Target, a MarR family DNA-binding transcriptional regulator from Novosphingobium: MDALVDAEAESFRIAKALYALRRRRDGVTPVKGLFGEPAWDILLDLYIAHKRGTELQVSSVCLEAGVPSTTILRWIARLEREGLLYRQADTGDLRRRYVRLTDDGLAMMRNILGAIGTL

Starting binder, a 64-residue minibinder: SLSDKEIIREVAERLDAFGREQRAKYERDRASGRVSPRELRGQAFMLWLFSEQVREIRILARLF

The binder's two helices face a mostly helical site. There the target offers nonpolar side chains, including Leu21, Phe35, Trp40, Trp75, Ile112 and Ile116, alongside charged ones such as Arg24, Arg25 and Glu82. All structures are computer models, and all binding effects are predicted from them rather than measured.

## Design 1: Ile8Ser

Does Ile8Ser push the binder's predicted affinity up or down?

Prediction: Up, by a lot. Ile8, in the first helix, rests against target Leu21, which serine only grazes. Binder Asp4 now reaches target Arg24 and binder Phe64 reaches target Val28, while binder Leu49 and Leu60 lose some packing. The smaller residue may let the helices settle differently. This design becomes the baseline.

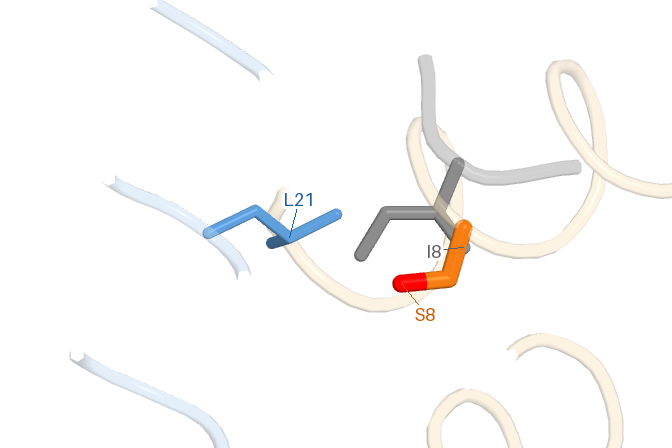
Ile8Ser beside target Leu21, with the old side chain gray, the new one orange and the target's residues blue. Only one of the repeated predictions is pictured each time, with dashes for its possible hydrogen bonds; a bond that most other predictions lack is treated as absent in the text.

## Design 2: Phe45Lys

Is Phe45Lys tolerated without loss of computed affinity?

Prediction: No, much is lost. Phe45, in the second helix, nestles among target Trp75, Arg78, Leu79, Glu82 and Leu84. Lysine cannot be placed reliably, but its charge probably suits this largely nonpolar pocket poorly. The baseline keeps Phe45.

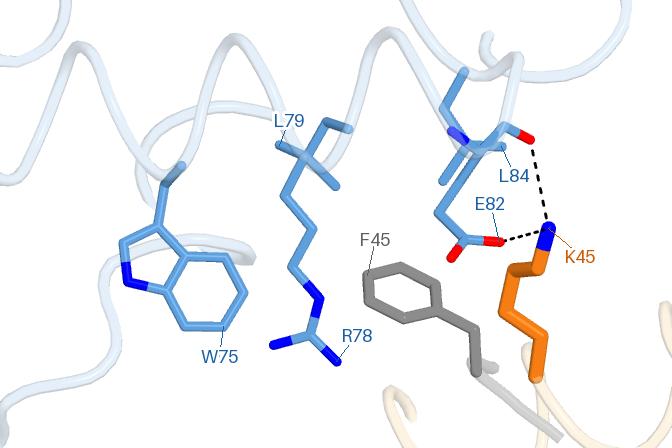
Phe45Lys with target Trp75, Arg78, Leu79, Glu82 and Leu84.

## Design 3: Leu63Phe

With Leu63Phe, would the modelled binder hold the target more firmly?

Prediction: No, less firmly. Leu63, ending the second helix, lies against target Phe35. The new ring meets target Thr29, Pro30 and Leu34 instead, apparently a poor exchange. Leucine stays.

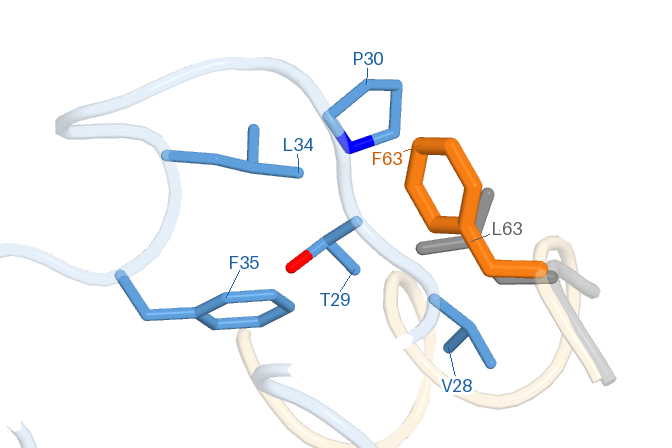
Leu63Phe with target Thr29, Pro30, Leu34 and Phe35.

## Design 4: Met46Trp

Suppose Met46Trp is present. Should we expect a poorer binder?

Prediction: Yes, a poorer one. Met46, in the second helix, touches target Met108, and tryptophan adds target Leu43 and Ile112. The extra contacts do not explain the loss, though a rigid ring may fit less comfortably than flexible methionine. The edit is dropped.

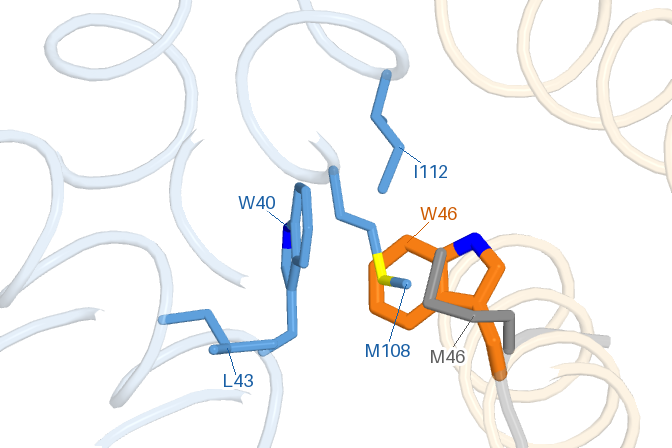
Met46Trp with target Leu43, Met108 and Ile112.

## Design 5: Val11Trp

Would the Val11Trp variant lose grip on the target in the model?

Prediction: Yes, its grip loosens greatly. Val11, in the first helix, fits against target Leu18, Ile116 and Leu119. Tryptophan picks up target Ala17 and Leu21 but leaves Leu119, suggesting that it is too large for valine's place. The baseline stands.

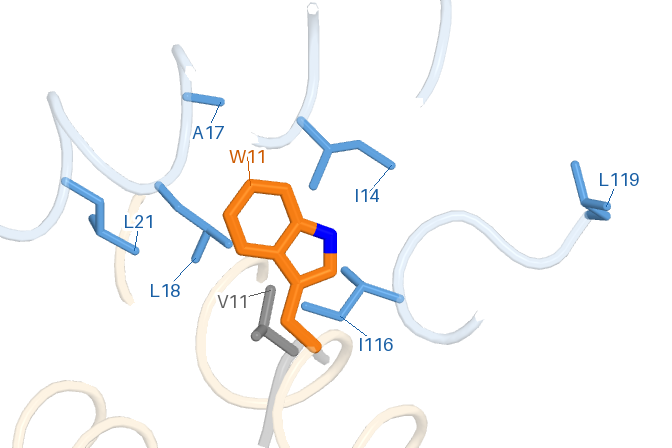
Val11Trp with target Ala17, Leu18, Leu21, Ile116 and Leu119.

## Design 6: Glu56Tyr

Which way do you think Glu56Tyr moves predicted affinity?

Prediction: Sharply down. Glu56, in the second helix, forms a salt bridge with target Arg22 and touches target Phe35. Tyrosine keeps the latter contact and hydrogen-bonds to target Arg25, but a neutral group probably cannot replace a negative charge beside these arginines. Glutamate stays.

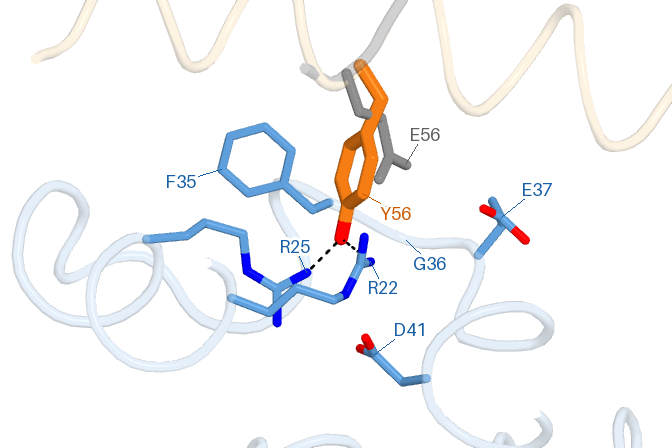
Glu56Tyr with target Arg22, Arg25 and Phe35.

## Design 7: Arg14Glu

Can the binder accept Arg14Glu with its computed affinity intact?

Prediction: No, the loss is large. From the first helix, Arg14 leans on target Ile116 and hydrogen-bonds to the target backbone at Ile116 and Thr118. Glutamate's position is uncertain, but it cannot donate hydrogen bonds to backbone carbonyls, a likely cause. The baseline retains arginine.

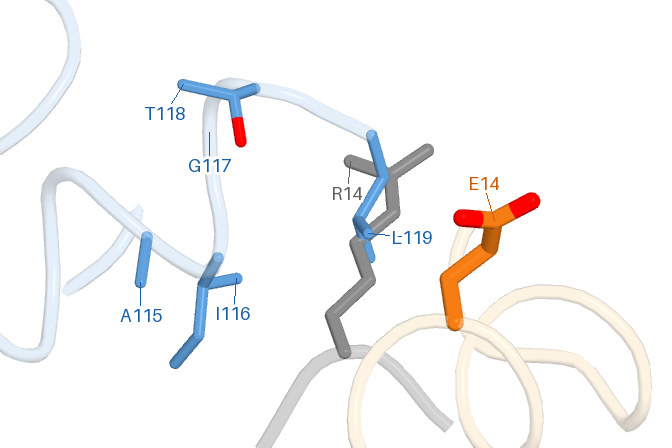
Arg14Glu with target Ile116, Gly117 and Thr118.

## Design 8: Phe45Asn

Would Phe45Asn be expected to give a firmer hold?

Prediction: No, a far weaker one. The ring that fills the pocket around target Trp75, Leu79 and Leu84 is gone, and asparagine finds no dependable placement. Both neutral and charged replacements fare badly, pointing to lost nonpolar packing as the shared cause. Phe45 remains.

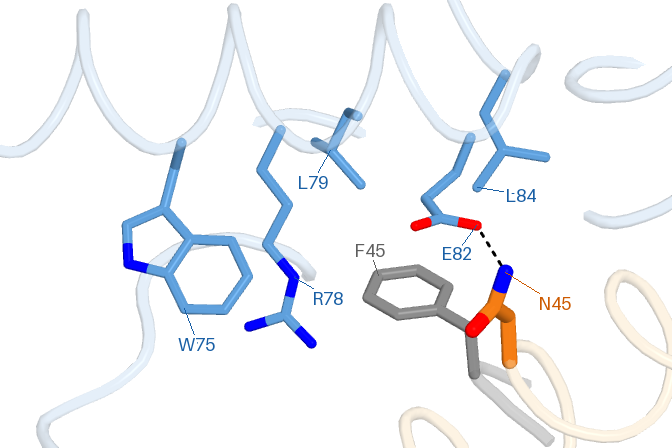
Phe45Asn with target Trp75, Arg78, Leu79, Glu82 and Leu84.

## Design 9: Phe18Leu

Suppose the binder carries Phe18Leu. Is its modelled binding poorer?

Prediction: Yes, poorer. Phe18, in the first helix, spans target Asn111, Ile112 and Ala115. Leucine reaches only the last two, so being nonpolar seems insufficient without the ring's breadth. The baseline is unchanged.

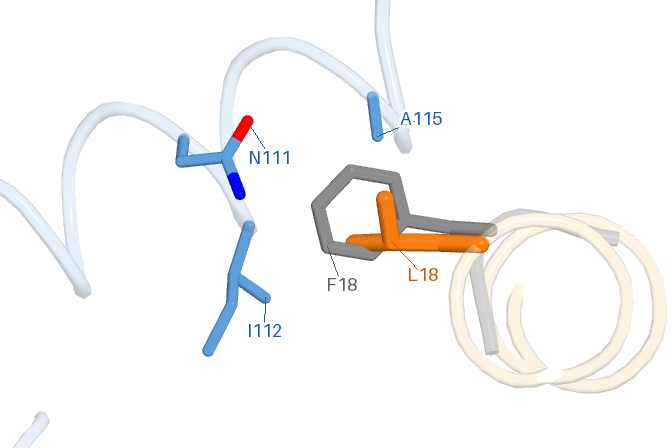
Phe18Leu with target Asn111, Ile112 and Ala115.

## Design 10: Ile57Tyr

If Ile57Tyr is made, does the predicted grip loosen?

Prediction: No, it tightens greatly. Ile57, in the second helix, has no consistent contact with the target. Tyrosine both presses against target Trp40 and hydrogen-bonds to it. Its longer reach and hydroxyl plausibly supply the gain, even as binder Val11 loses touch with target Leu18. The edit joins Ile8Ser in the baseline.

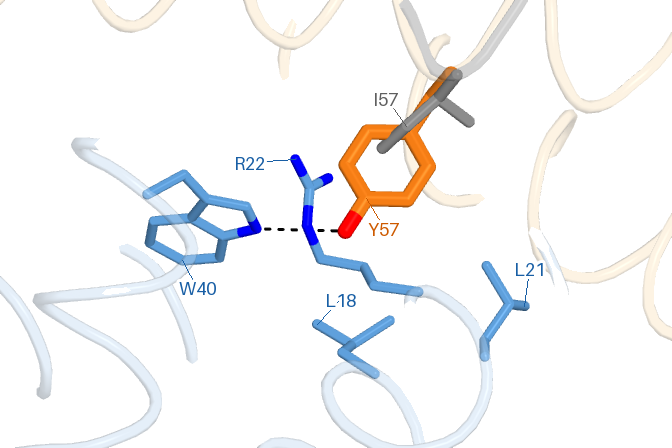
Ile57Tyr with target Leu18, Leu21, Arg22 and Trp40.

## Design 11: Phe18Val

Does Phe18Val raise or lower computed affinity?

Prediction: It lowers it. Where phenylalanine covers target Asn111, Ile112 and Ala115, valine merely brushes Ala115. As with leucine, a smaller side chain seems to leave this stretch of target helix poorly covered. Phe18 stays.

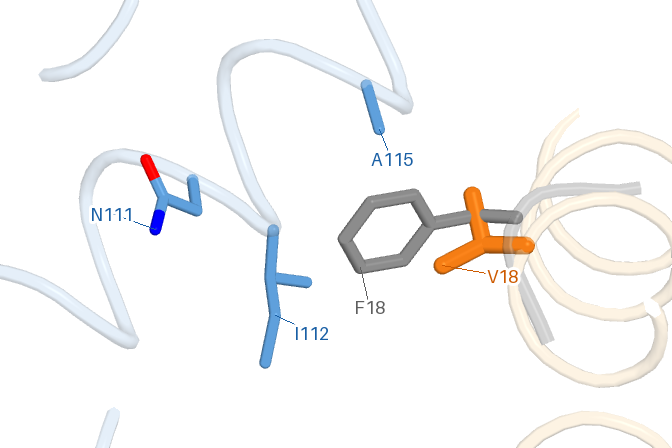
Phe18Val with target Asn111, Ile112 and Ala115.

## Design 12: Ile59Thr

Is Ile59Thr tolerated at no cost in predicted affinity?

Prediction: Yes, affinity is about unchanged. Ile59, in the second helix, contacts target Leu34 and Phe35. Threonine, also branched and bearing a methyl group, retains the Phe35 contact, which may be enough. The baseline keeps isoleucine.

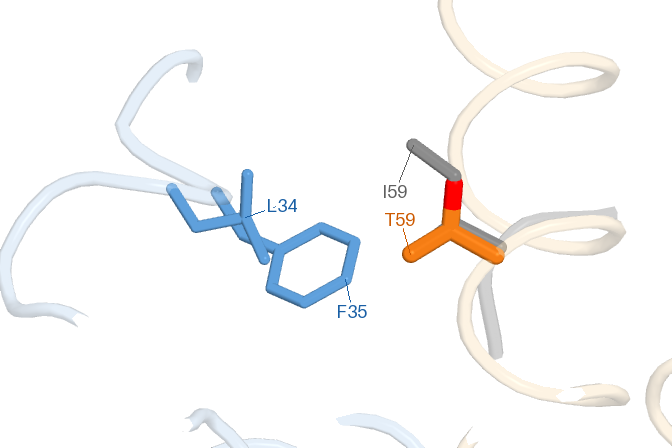
Ile59Thr with target Leu34 and Phe35.

## Design 13: Leu2Phe

Given Leu2Phe, would the modelled binder hold on more firmly?

Prediction: No, about as firmly as before. In the binder's opening loop, either side chain rests on target Leu119, and the ring finds no additional partner. The edit is not carried forward.

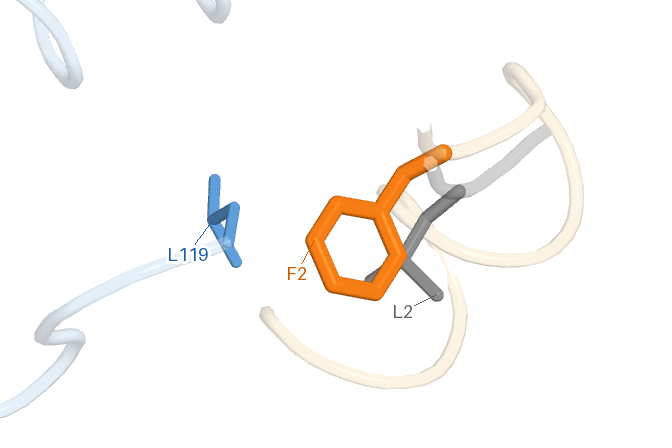
Leu2Phe with target Leu119.

## Design 14: Arg38Trp

Suppose Arg38Trp is introduced. Is a poorer binder expected?

Prediction: No, one about as good. Neither residue at this second-helix position keeps a stable contact with the target, which may explain the indifference. A salt bridge appears between binder Arg41 and target Glu82 without evident net benefit. Arg38 remains.

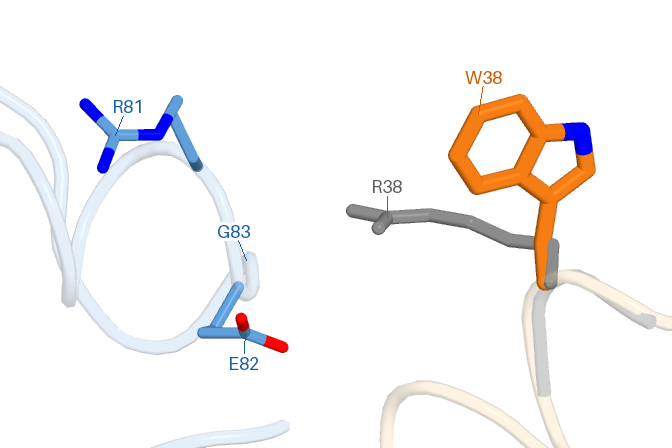
Arg38Trp with target Arg81, Glu82 and Gly83.

## Design 15: Phe50Leu

Would the Phe50Leu variant have a looser computed grip?

Prediction: No, a tighter one. Both residues reach target Ile112 from the second helix. Elsewhere, binder Arg38 and Arg41 gain salt bridges to target Asp104 and Glu82, respectively, and binder Met46 reaches target Ile112, while binder Phe45 leaves target Trp75. The smaller leucine may let the helix seat better. The baseline takes on this edit.

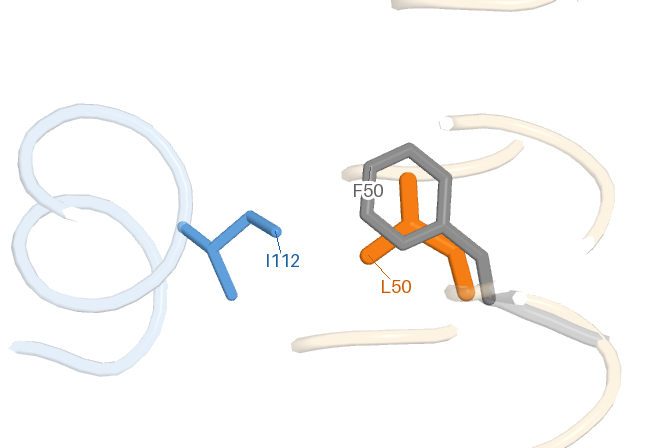
Phe50Leu with target Ile112.

## Design 16: Arg41Val

Would you say Arg41Val sends predicted affinity up or down?

Prediction: Neither direction, it seems. Arg41, in the second helix, pairs with target Glu82, which valine scarcely reaches. Binder Arg38 also loses its bridge to target Asp104, and binder Met46 its contact with target Ile112. These interactions therefore appear dispensable, and doubtful explanations for the gain from Phe50Leu. The baseline keeps Arg41.

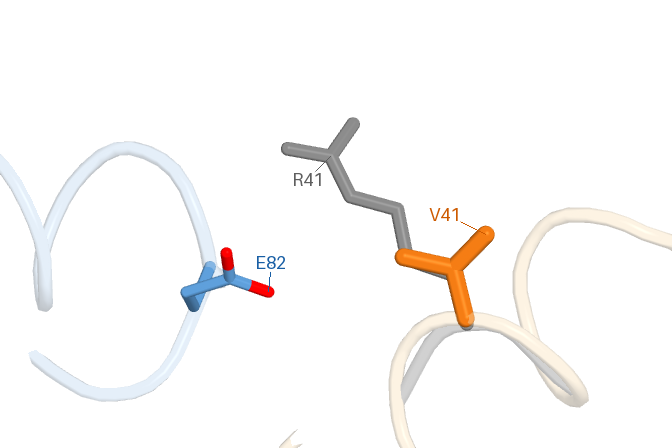
Arg41Val with target Glu82.

## Design 17: Ile7Asn

Does modelled affinity withstand Ile7Asn?

Prediction: Yes, it stays about level. Ile7, in the first helix, only skims target Leu18, Leu21 and Leu119. Asparagine settles against target Leu119 as binder Leu2 loses that contact. With little packing at stake, a polar residue is apparently acceptable. The edit is not kept.

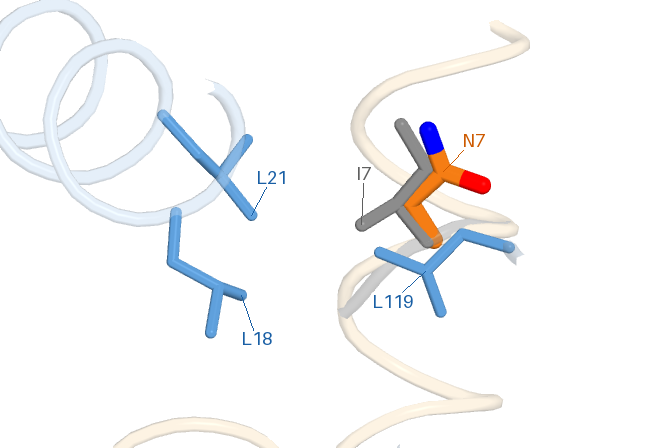
Ile7Asn with target Leu18, Leu21 and Leu119.

## What the target wants

The best design is Ile8Ser/Phe50Leu/Ile57Tyr, predicted to bind far better than the start, with a confidently modelled interface.

Its sequence: SLSDKEISREVAERLDAFGREQRAKYERDRASGRVSPRELRGQAFMLWLLSEQVREYRILARLF

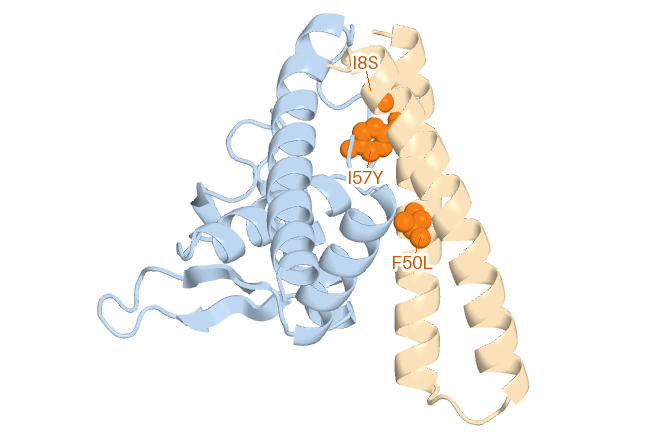
The whole final complex, with the target pale blue, the binder pale orange and the Ile8Ser/Phe50Leu/Ile57Tyr side chains as orange spheres.

The predictions favor aromatic anchors on the binder: Phe45 in the pocket by target Leu79 and Leu84, Phe18 across target Asn111, Ile112 and Ala115, and Tyr57 packed and hydrogen-bonded against target Trp40. They also favor binder Arg14 as a donor to the target backbone, and a negative charge at binder position 56 near target Arg22 and Arg25, the latter being its partner in the final model.

Elsewhere on the binder they favor modest size: serine at 8, valine at 11, flexible methionine at 46, and leucine at 50 and 63. Positions 2, 7, 38, 41 and 59 each tolerate the one replacement tried. To preserve predicted affinity, avoid polar residues at 45, smaller ones at 18, reversing the charge at 14 or removing it at 56, and bulky rings at 11, 46 or 63, even when they touch more of the target.